# Mutating a minibinder against a Poecilia C-type lectin domain

The starting design was an 88-residue helical minibinder that sat with its third and fourth helices against a C-type lectin domain-containing protein from Poecilia.

Target sequence, possibly one domain of the protein: TCSSSGLFCNVCPLGWTWFQDRCYLFVGTELDWAEAEQYCISHGGNLASIHNREEYAFIRNLIFHVAGNNRRTWVGGYDAVEEGTWQWSDGSRNDFTMWGSGEPNNLNTENCMEINVNEQDCVSDVVCDRNNAFICKRHP

Starting binder: NLSEEEIEKLEEELNELILEGKLSDEEIVEVGKEVGLSDEEIETLIELVEQYRKAGSPMHWNLQLKAQFNLSQEQAVKIIEKMIKAAQ

Folding the sequences together gives this model.
Amino acid sequence: TCSSSGLFCNVCPLGWTWFQDRCYLFVGTELDWAEAEQYCISHGGNLASIHNREEYAFIRNLIFHVAGNNRRTWVGGYDAVEEGTWQWSDGSRNDFTMWGSGEPNNLNTENCMEINVNEQDCVSDVVCDRNNAFICKRHP
Amino acid sequence: NLSEEEIEKLEEELNELILEGKLSDEEIVEVGKEVGLSDEEIETLIELVEQYRKAGSPMHWNLQLKAQFNLSQEQAVKIIEKMIKAAQ
Repeated sequence: TCSSSGLFCNVCPLGWTWFQDRCYLFVGTELDWAEAEQYCISHGGNLASIHNREEYAFIRNLIFHVAGNNRRTWVGGYDAVEEGTWQWSDGSRNDFTMWGSGEPNNLNTENCMEINVNEQDCVSDVVCDRNNAFICKRHP
Repeated sequence: NLSEEEIEKLEEELNELILEGKLSDEEIVEVGKEVGLSDEEIETLIELVEQYRKAGSPMHWNLQLKAQFNLSQEQAVKIIEKMIKAAQ
């Protein structure tokens, strides 16, 4: 643990990639949003929140270099509590707008956020029971 | 073209040198300039080395550099090799 040696503080687990004091993991296994979130939680994190353009670009780079393409990918955004009110599953502030043209467009159903729609730089809302690859984010 | 196993060996070698206290900021700057990194990218590379040195956990340098700087595998490997050489 962090308190037992200090050497475990501020480190990413093996296999995770470092960016701006956080750790990221791309998982190519396709799961629905809830299953993906549980996977990330079981590994000490959440589906990734995104708070600025640099973080977004890093995440897209990571996906590309692990997957070999711009794989369609779950991130931590959802509006299941109140339709139209987007939240990050990790509880962080919703302080960055990254929606693609015409998005969000599924206002009458519970929705979850995905990136790389059609292997493009496009963020969209979709039904949460679709299976996607996903990206986890955690503290060191 | 290096295999995944060969890349992992380079990463282990670099990680060992860094933990031994090798690879100064000045050497990182020289490597970065040689391979064409911007001043900002060089500062980030310095930070990555210091975070690894502080943490003591193995860094997967090939993936880290590719994701951080959007580099090809060949470019990332070249940086790793030059840092090893500079640290020796």

Binder helix 3 laid L48 and Q51 against target W18, and A55 against target V11. In the following loop, S57 and H60 met target V11 and L14, respectively. From helix 4, Q64 hydrogen-bonded to the backbone of target W18, while L63, K66, A67 and nearby loop residue N70 covered a helical target patch of F58, N61, L62, H65 and V66.

All structures and binding effects here were computed, not measured, and may be mistaken. Each candidate was built on the baseline, the best design up to that point. Mutations always refer to the binder.

## A67->N/N70->H

A67 rested against target F58 and L62, with a backbone hydrogen bond to N61, and N70 hydrogen-bonded to target H65. Were the binder to take on this pair, the predicted result would be weaker binding. No reliable pose emerged, perhaps because polar asparagine suited the greasy patch poorly.

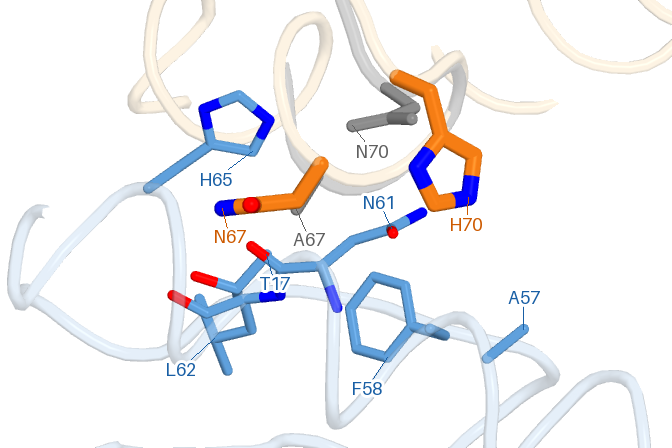
A67->N/N70->H overlaid on the baseline pose near target F58, N61, L62 and H65, with old side chains gray, new ones orange and target residues blue. Only one of the repeated predictions is pictured each time, with dashes for its possible hydrogen bonds; the discussion ignores those that don't recur across predictions.

## A67->V/Q68->R

Next to A67 and its hydrophobic patch, Q68 grazed target W18, F19 and F58. The model's output was impaired binding. The pose was uncertain, but a charged arginine may have been awkward among those aromatic rings.

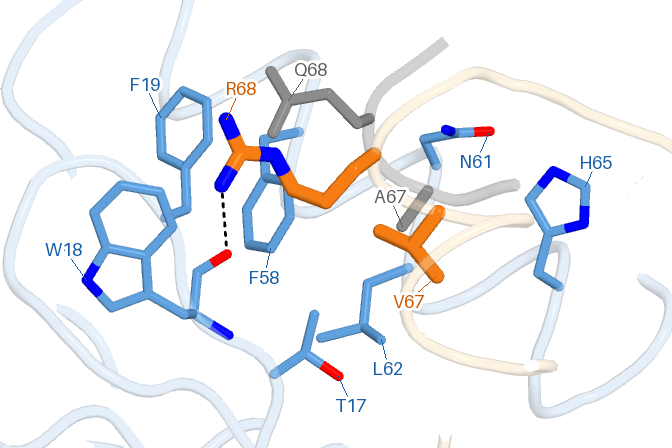
A67->V/Q68->R near target W18, F19, F58 and L62.

## A55->K/L63->R/Q64->F/L71->K

A55 touched target V11, L63 met target L62 and V66, Q64 held target W18, and L71 skimmed target H65. The bottom line was poorer predicted binding. No dependable placement was found. Adding charges at hydrophobic contacts and removing the Q64 amide were both plausible costs.

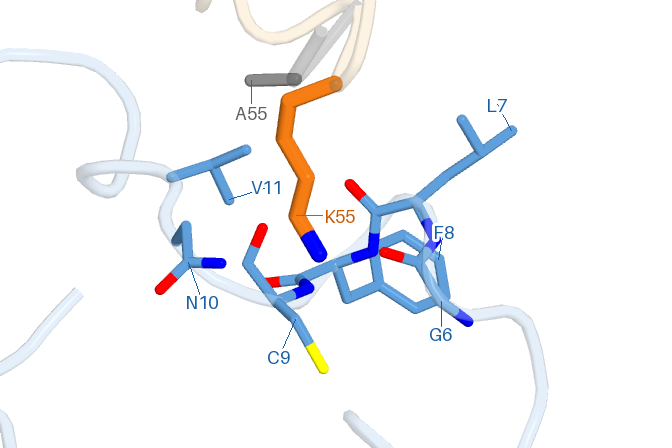
A55->K overlaid on the baseline pose near target C9, N10 and V11.

## A55->L/Q64->R/Q68->I/L71->F

A55 and Q64 engaged target V11 and W18, whereas Q68 and L71 made only glancing contacts. Once these mutations were in, computed affinity was lower. The complex was unresolved, though arginine may have been too long to reproduce the Q64 hydrogen bond.

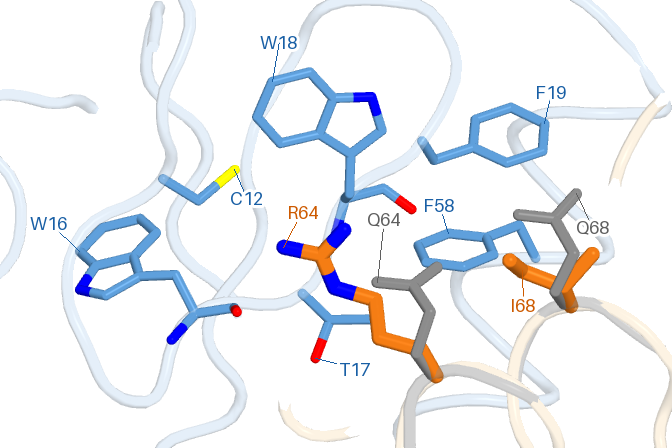
Q64->R/Q68->I overlaid on the baseline pose near target W18, F19 and F58.

## L63->V/A67->L

L63 and A67 shared target L62, and also reached target V66 and F58, respectively. Adopting both mutations would be expected to cost binding. The model could not place this binder with confidence. Both positions stayed hydrophobic, so shape was the likelier problem.

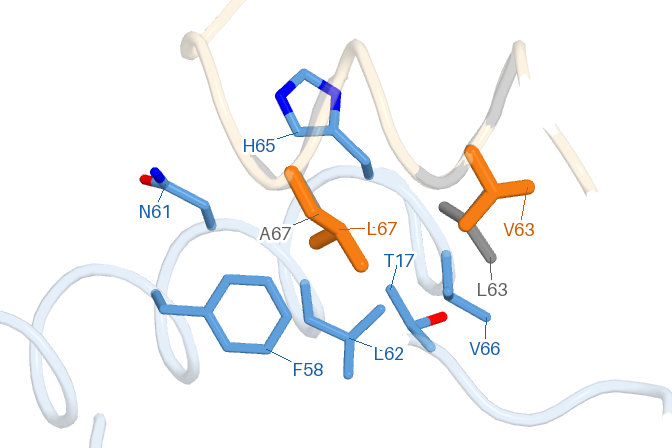
L63->V/A67->L overlaid on the baseline pose near target F58, L62 and V66.

## H60->L/L63->Q/Q64->V/L71->N

H60 leaned on target L14, L63 on target L62 and V66, and Q64 on target W18, while L71 brushed target H65. The model returned weaker binding, with no trustworthy pose. Reversing the greasy and polar pattern at binder positions 63 and 64 may have mismatched both sites.

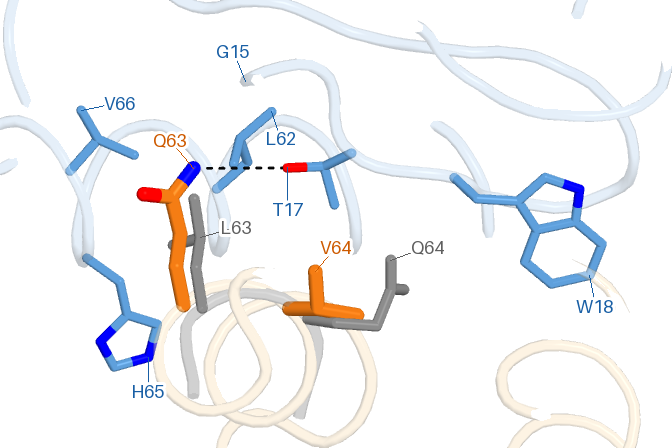
L63->Q/Q64->V near target W18, L62 and V66.

## H60->W/K66->L/A67->W

H60 contacted target L14, K66 lay along target H65, and A67 faced target F58 and L62. The prediction came down to poorer binding. The docking was uncertain, but tryptophan probably needed far more room than alanine had occupied.

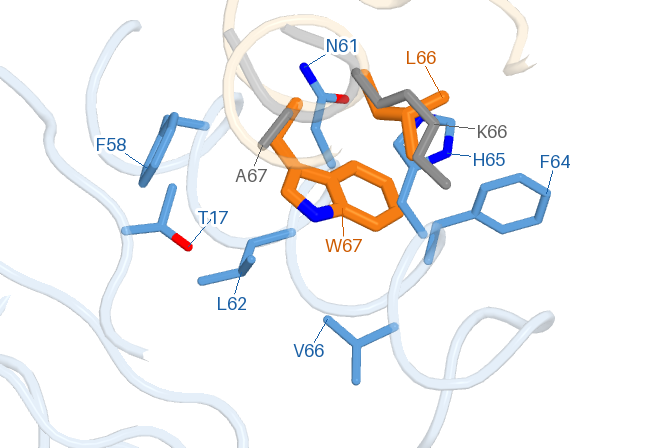
K66->L/A67->W overlaid on the baseline pose near target F58, L62 and H65.

## Q51->F/L63->K/N70->M

Q51 touched target W18, L63 covered target L62 and V66, and N70 bridged target N61 and H65. With these in the sequence, predicted affinity fell. No clear pose resulted. Lysine may have disfavored the hydrophobic site, and methionine lacked asparagine's hydrogen-bonding amide.

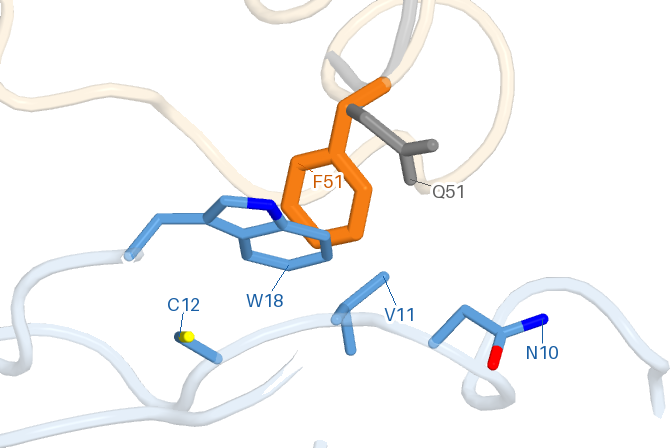
Q51->F overlaid on the baseline pose near target V11 and W18.

## Q64->E/K66->R

Q64 bonded to the backbone of target W18, and K66 rested on target H65. Were the binder to carry this pair, modelled binding would suffer, so the starting design remained the baseline. The geometry was unsettled. Glutamate resembles glutamine in shape, but its charged side chain cannot donate a hydrogen bond, which may have mattered.

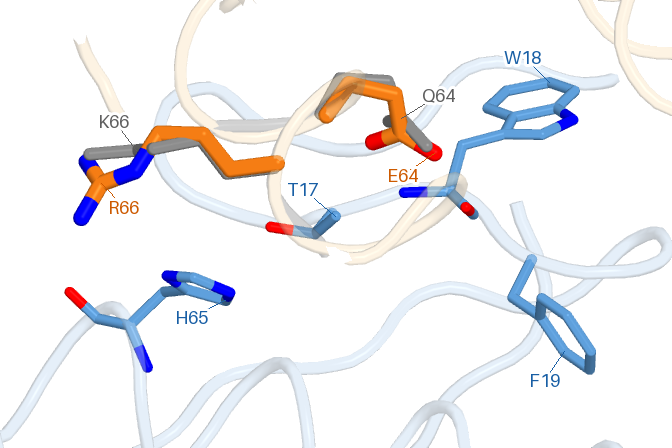
Q64->E/K66->R overlaid on the baseline pose near target W18 and H65.

## Q51->D/A67->V

Q51 lay against target W18, and A67 against target F58 and L62. Model output was improved binding, and this became the baseline.

V67 kept alanine's contacts and backbone hydrogen bond while also nestling against target T17, N61 and H65. D51 only grazed target N10 and V11, but binder Y52 now touched target V11 and hydrogen-bonded to the backbone of target C12. Valine plausibly filled its site better. However, it had lost alongside Q68->R, so the accompanying mutation mattered and valine could not take sole credit.

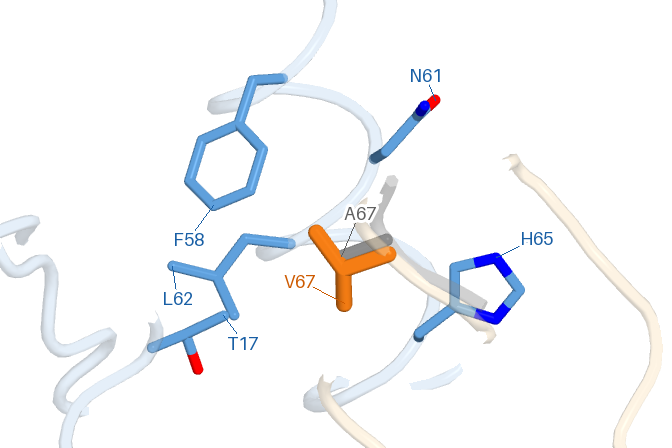
A67->V among target T17, F58, N61, L62 and H65.

## Y52->I/Q64->N

Y52 and Q64 hydrogen-bonded to the target backbone at C12 and W18, respectively. The verdict was far poorer predicted binding, without a credible pose. Isoleucine has no hydroxyl and asparagine is shorter than glutamine, so both anchors may have gone together.

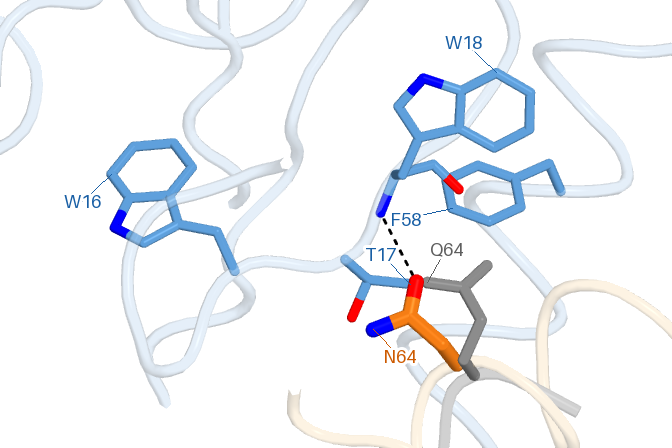
Q64->N near target T17, W18 and F58.

## L19->E/D51->A/K54->D

Binder L19 and K54 had no lasting target contact, and D51 skimmed target N10 and V11. Once these mutations were in, computed affinity was higher, and all three were carried forward. A51 brushed target V11, D54 brushed target T1, and binder L63 gained target T17. The aspartate might have favored the target's positive amino terminus, but such light contacts did not really explain the gain.

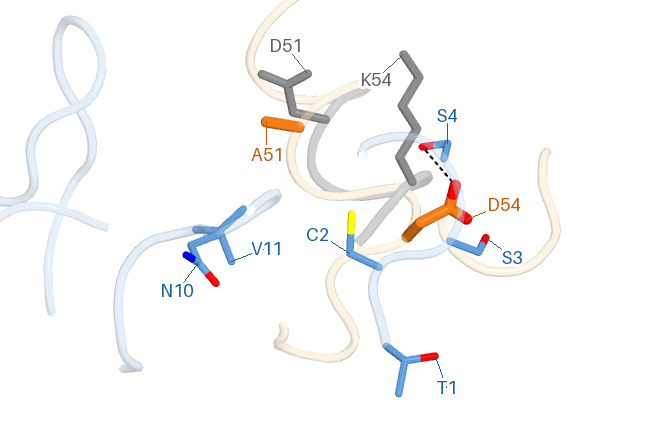
D51->A/K54->D near target T1, N10 and V11.

## D54->N/L63->A/K66->N/L71->K

L63 sat against target T17 and V66, and K66 met target H65, including through a backbone hydrogen bond. D54 and L71 were peripheral. Taking on this set would bring a large predicted loss of binding. No firm pose was obtained, but shortening L63 and K66 likely removed useful packing surface.

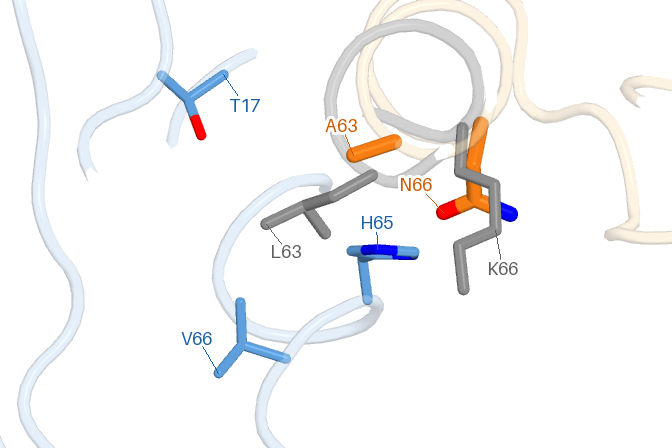
L63->A/K66->N near target T17, H65 and V66.

## E47->D/G56->A/L63->F

E47 grazed target W18, G56 made no consistent contact, and L63 touched target T17 and V66. The model reported severely impaired binding, with the placement in doubt. Phenylalanine may have crowded its site, or the loop may have needed glycine's flexibility.

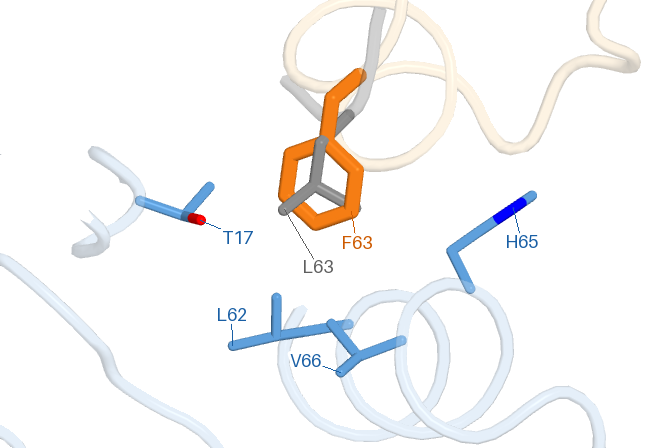
L63->F near target T17, L62, H65 and V66.

## K9->E/E47->D/E50->P/L65->I

E47 lightly touched target W18, while binder K9, E50 and L65 had no stable target partners. The bottom line was much better predicted binding, making this the baseline.

None of the new residues held a steady target contact. Elsewhere, binder P58 gained target L14, and L63 lost target T17. Proline may have reshaped helix 3 and shifted the following loop, but the contacts alone did not account for so large a gain.

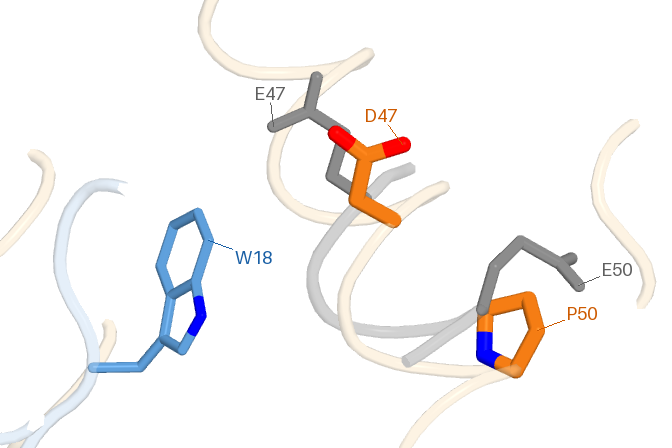
E47->D/E50->P with target W18.

## K66->M/Q68->L

K66 lay on target H65, and Q68 skirted target W18, F19 and F58. With both mutations in place, expected affinity was about the same, and neither was kept. M66 retained target H65, L68 settled against target F19, and binder A51 reached target C9. Methionine could apparently stand in for lysine's aliphatic stem, while the extra contacts brought no clear net benefit.

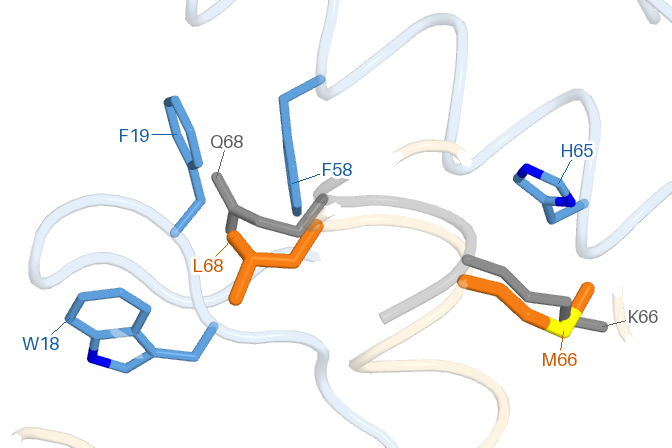
K66->M/Q68->L near target W18, F19, F58 and H65.

## L37->F/D47->E/D54->K/I65->L

D54 grazed target C2, and the other three had no persistent target contact. Were the binder to take these on, predicted binding would drop sharply. E47 brushed target W18 and K54 brushed target N10. Meanwhile, binder Y52 lost its hydrogen bond to target C12, A55 lost target V11, and P58 lost target L14. This suggested that residues outside the main interface helped position helix 3 and its loop, though no single mutation could be blamed.

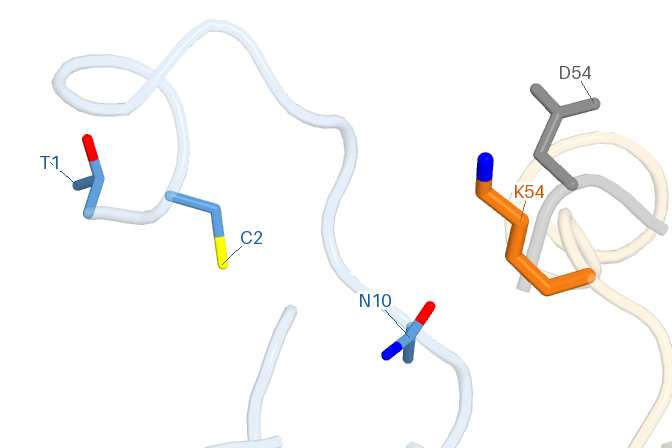
D54->K near target T1, C2 and N10.

## The resulting design and what this target wants

The best design carried K9->E/L19->E/E47->D/E50->P/Q51->A/K54->D/L65->I/A67->V. It had a confidently modelled interface and was predicted to bind far better than the start.

Final binder: NLSEEEIEELEEELNELIEEGKLSDEEIVEVGKEVGLSDEEIETLIDLVPAYRDAGSPMHWNLQIKVQFNLSQEQAVKIIEKMIKAAQ

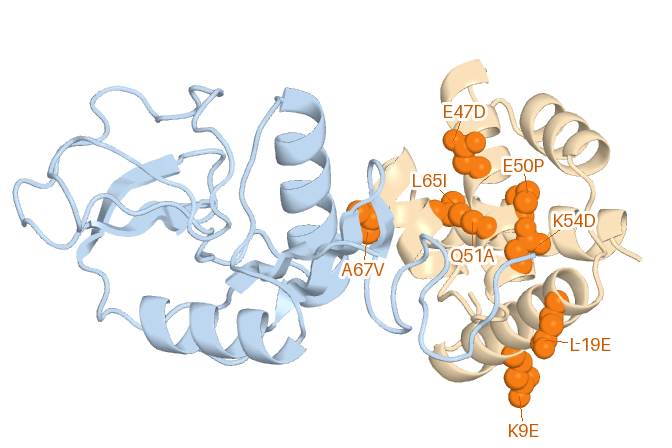
The whole final complex, with the target pale blue, the binder pale orange and side chains that differ from the start as orange spheres.

The predictions favored a compact hydrophobic residue at binder position 67, where valine met target F58, N61, L62 and H65. They also favored leucine at 63 against target V66, and Q64 and Y52 hydrogen-bonding to the target backbone at W18 and C12. Around these, L48 covered target W18, A55 met target V11, P58 and H60 flanked target L14, N70 touched target N61, and a long side chain at 66 lay along target H65.

The predictions argued against replacing L63 or Q64, or putting asparagine, leucine or tryptophan at 67, since every such candidate lost. They also favored keeping the outlying set of L37, D47, D54 and I65. All mutations came in groups, so these preferences for individual positions remain inferences.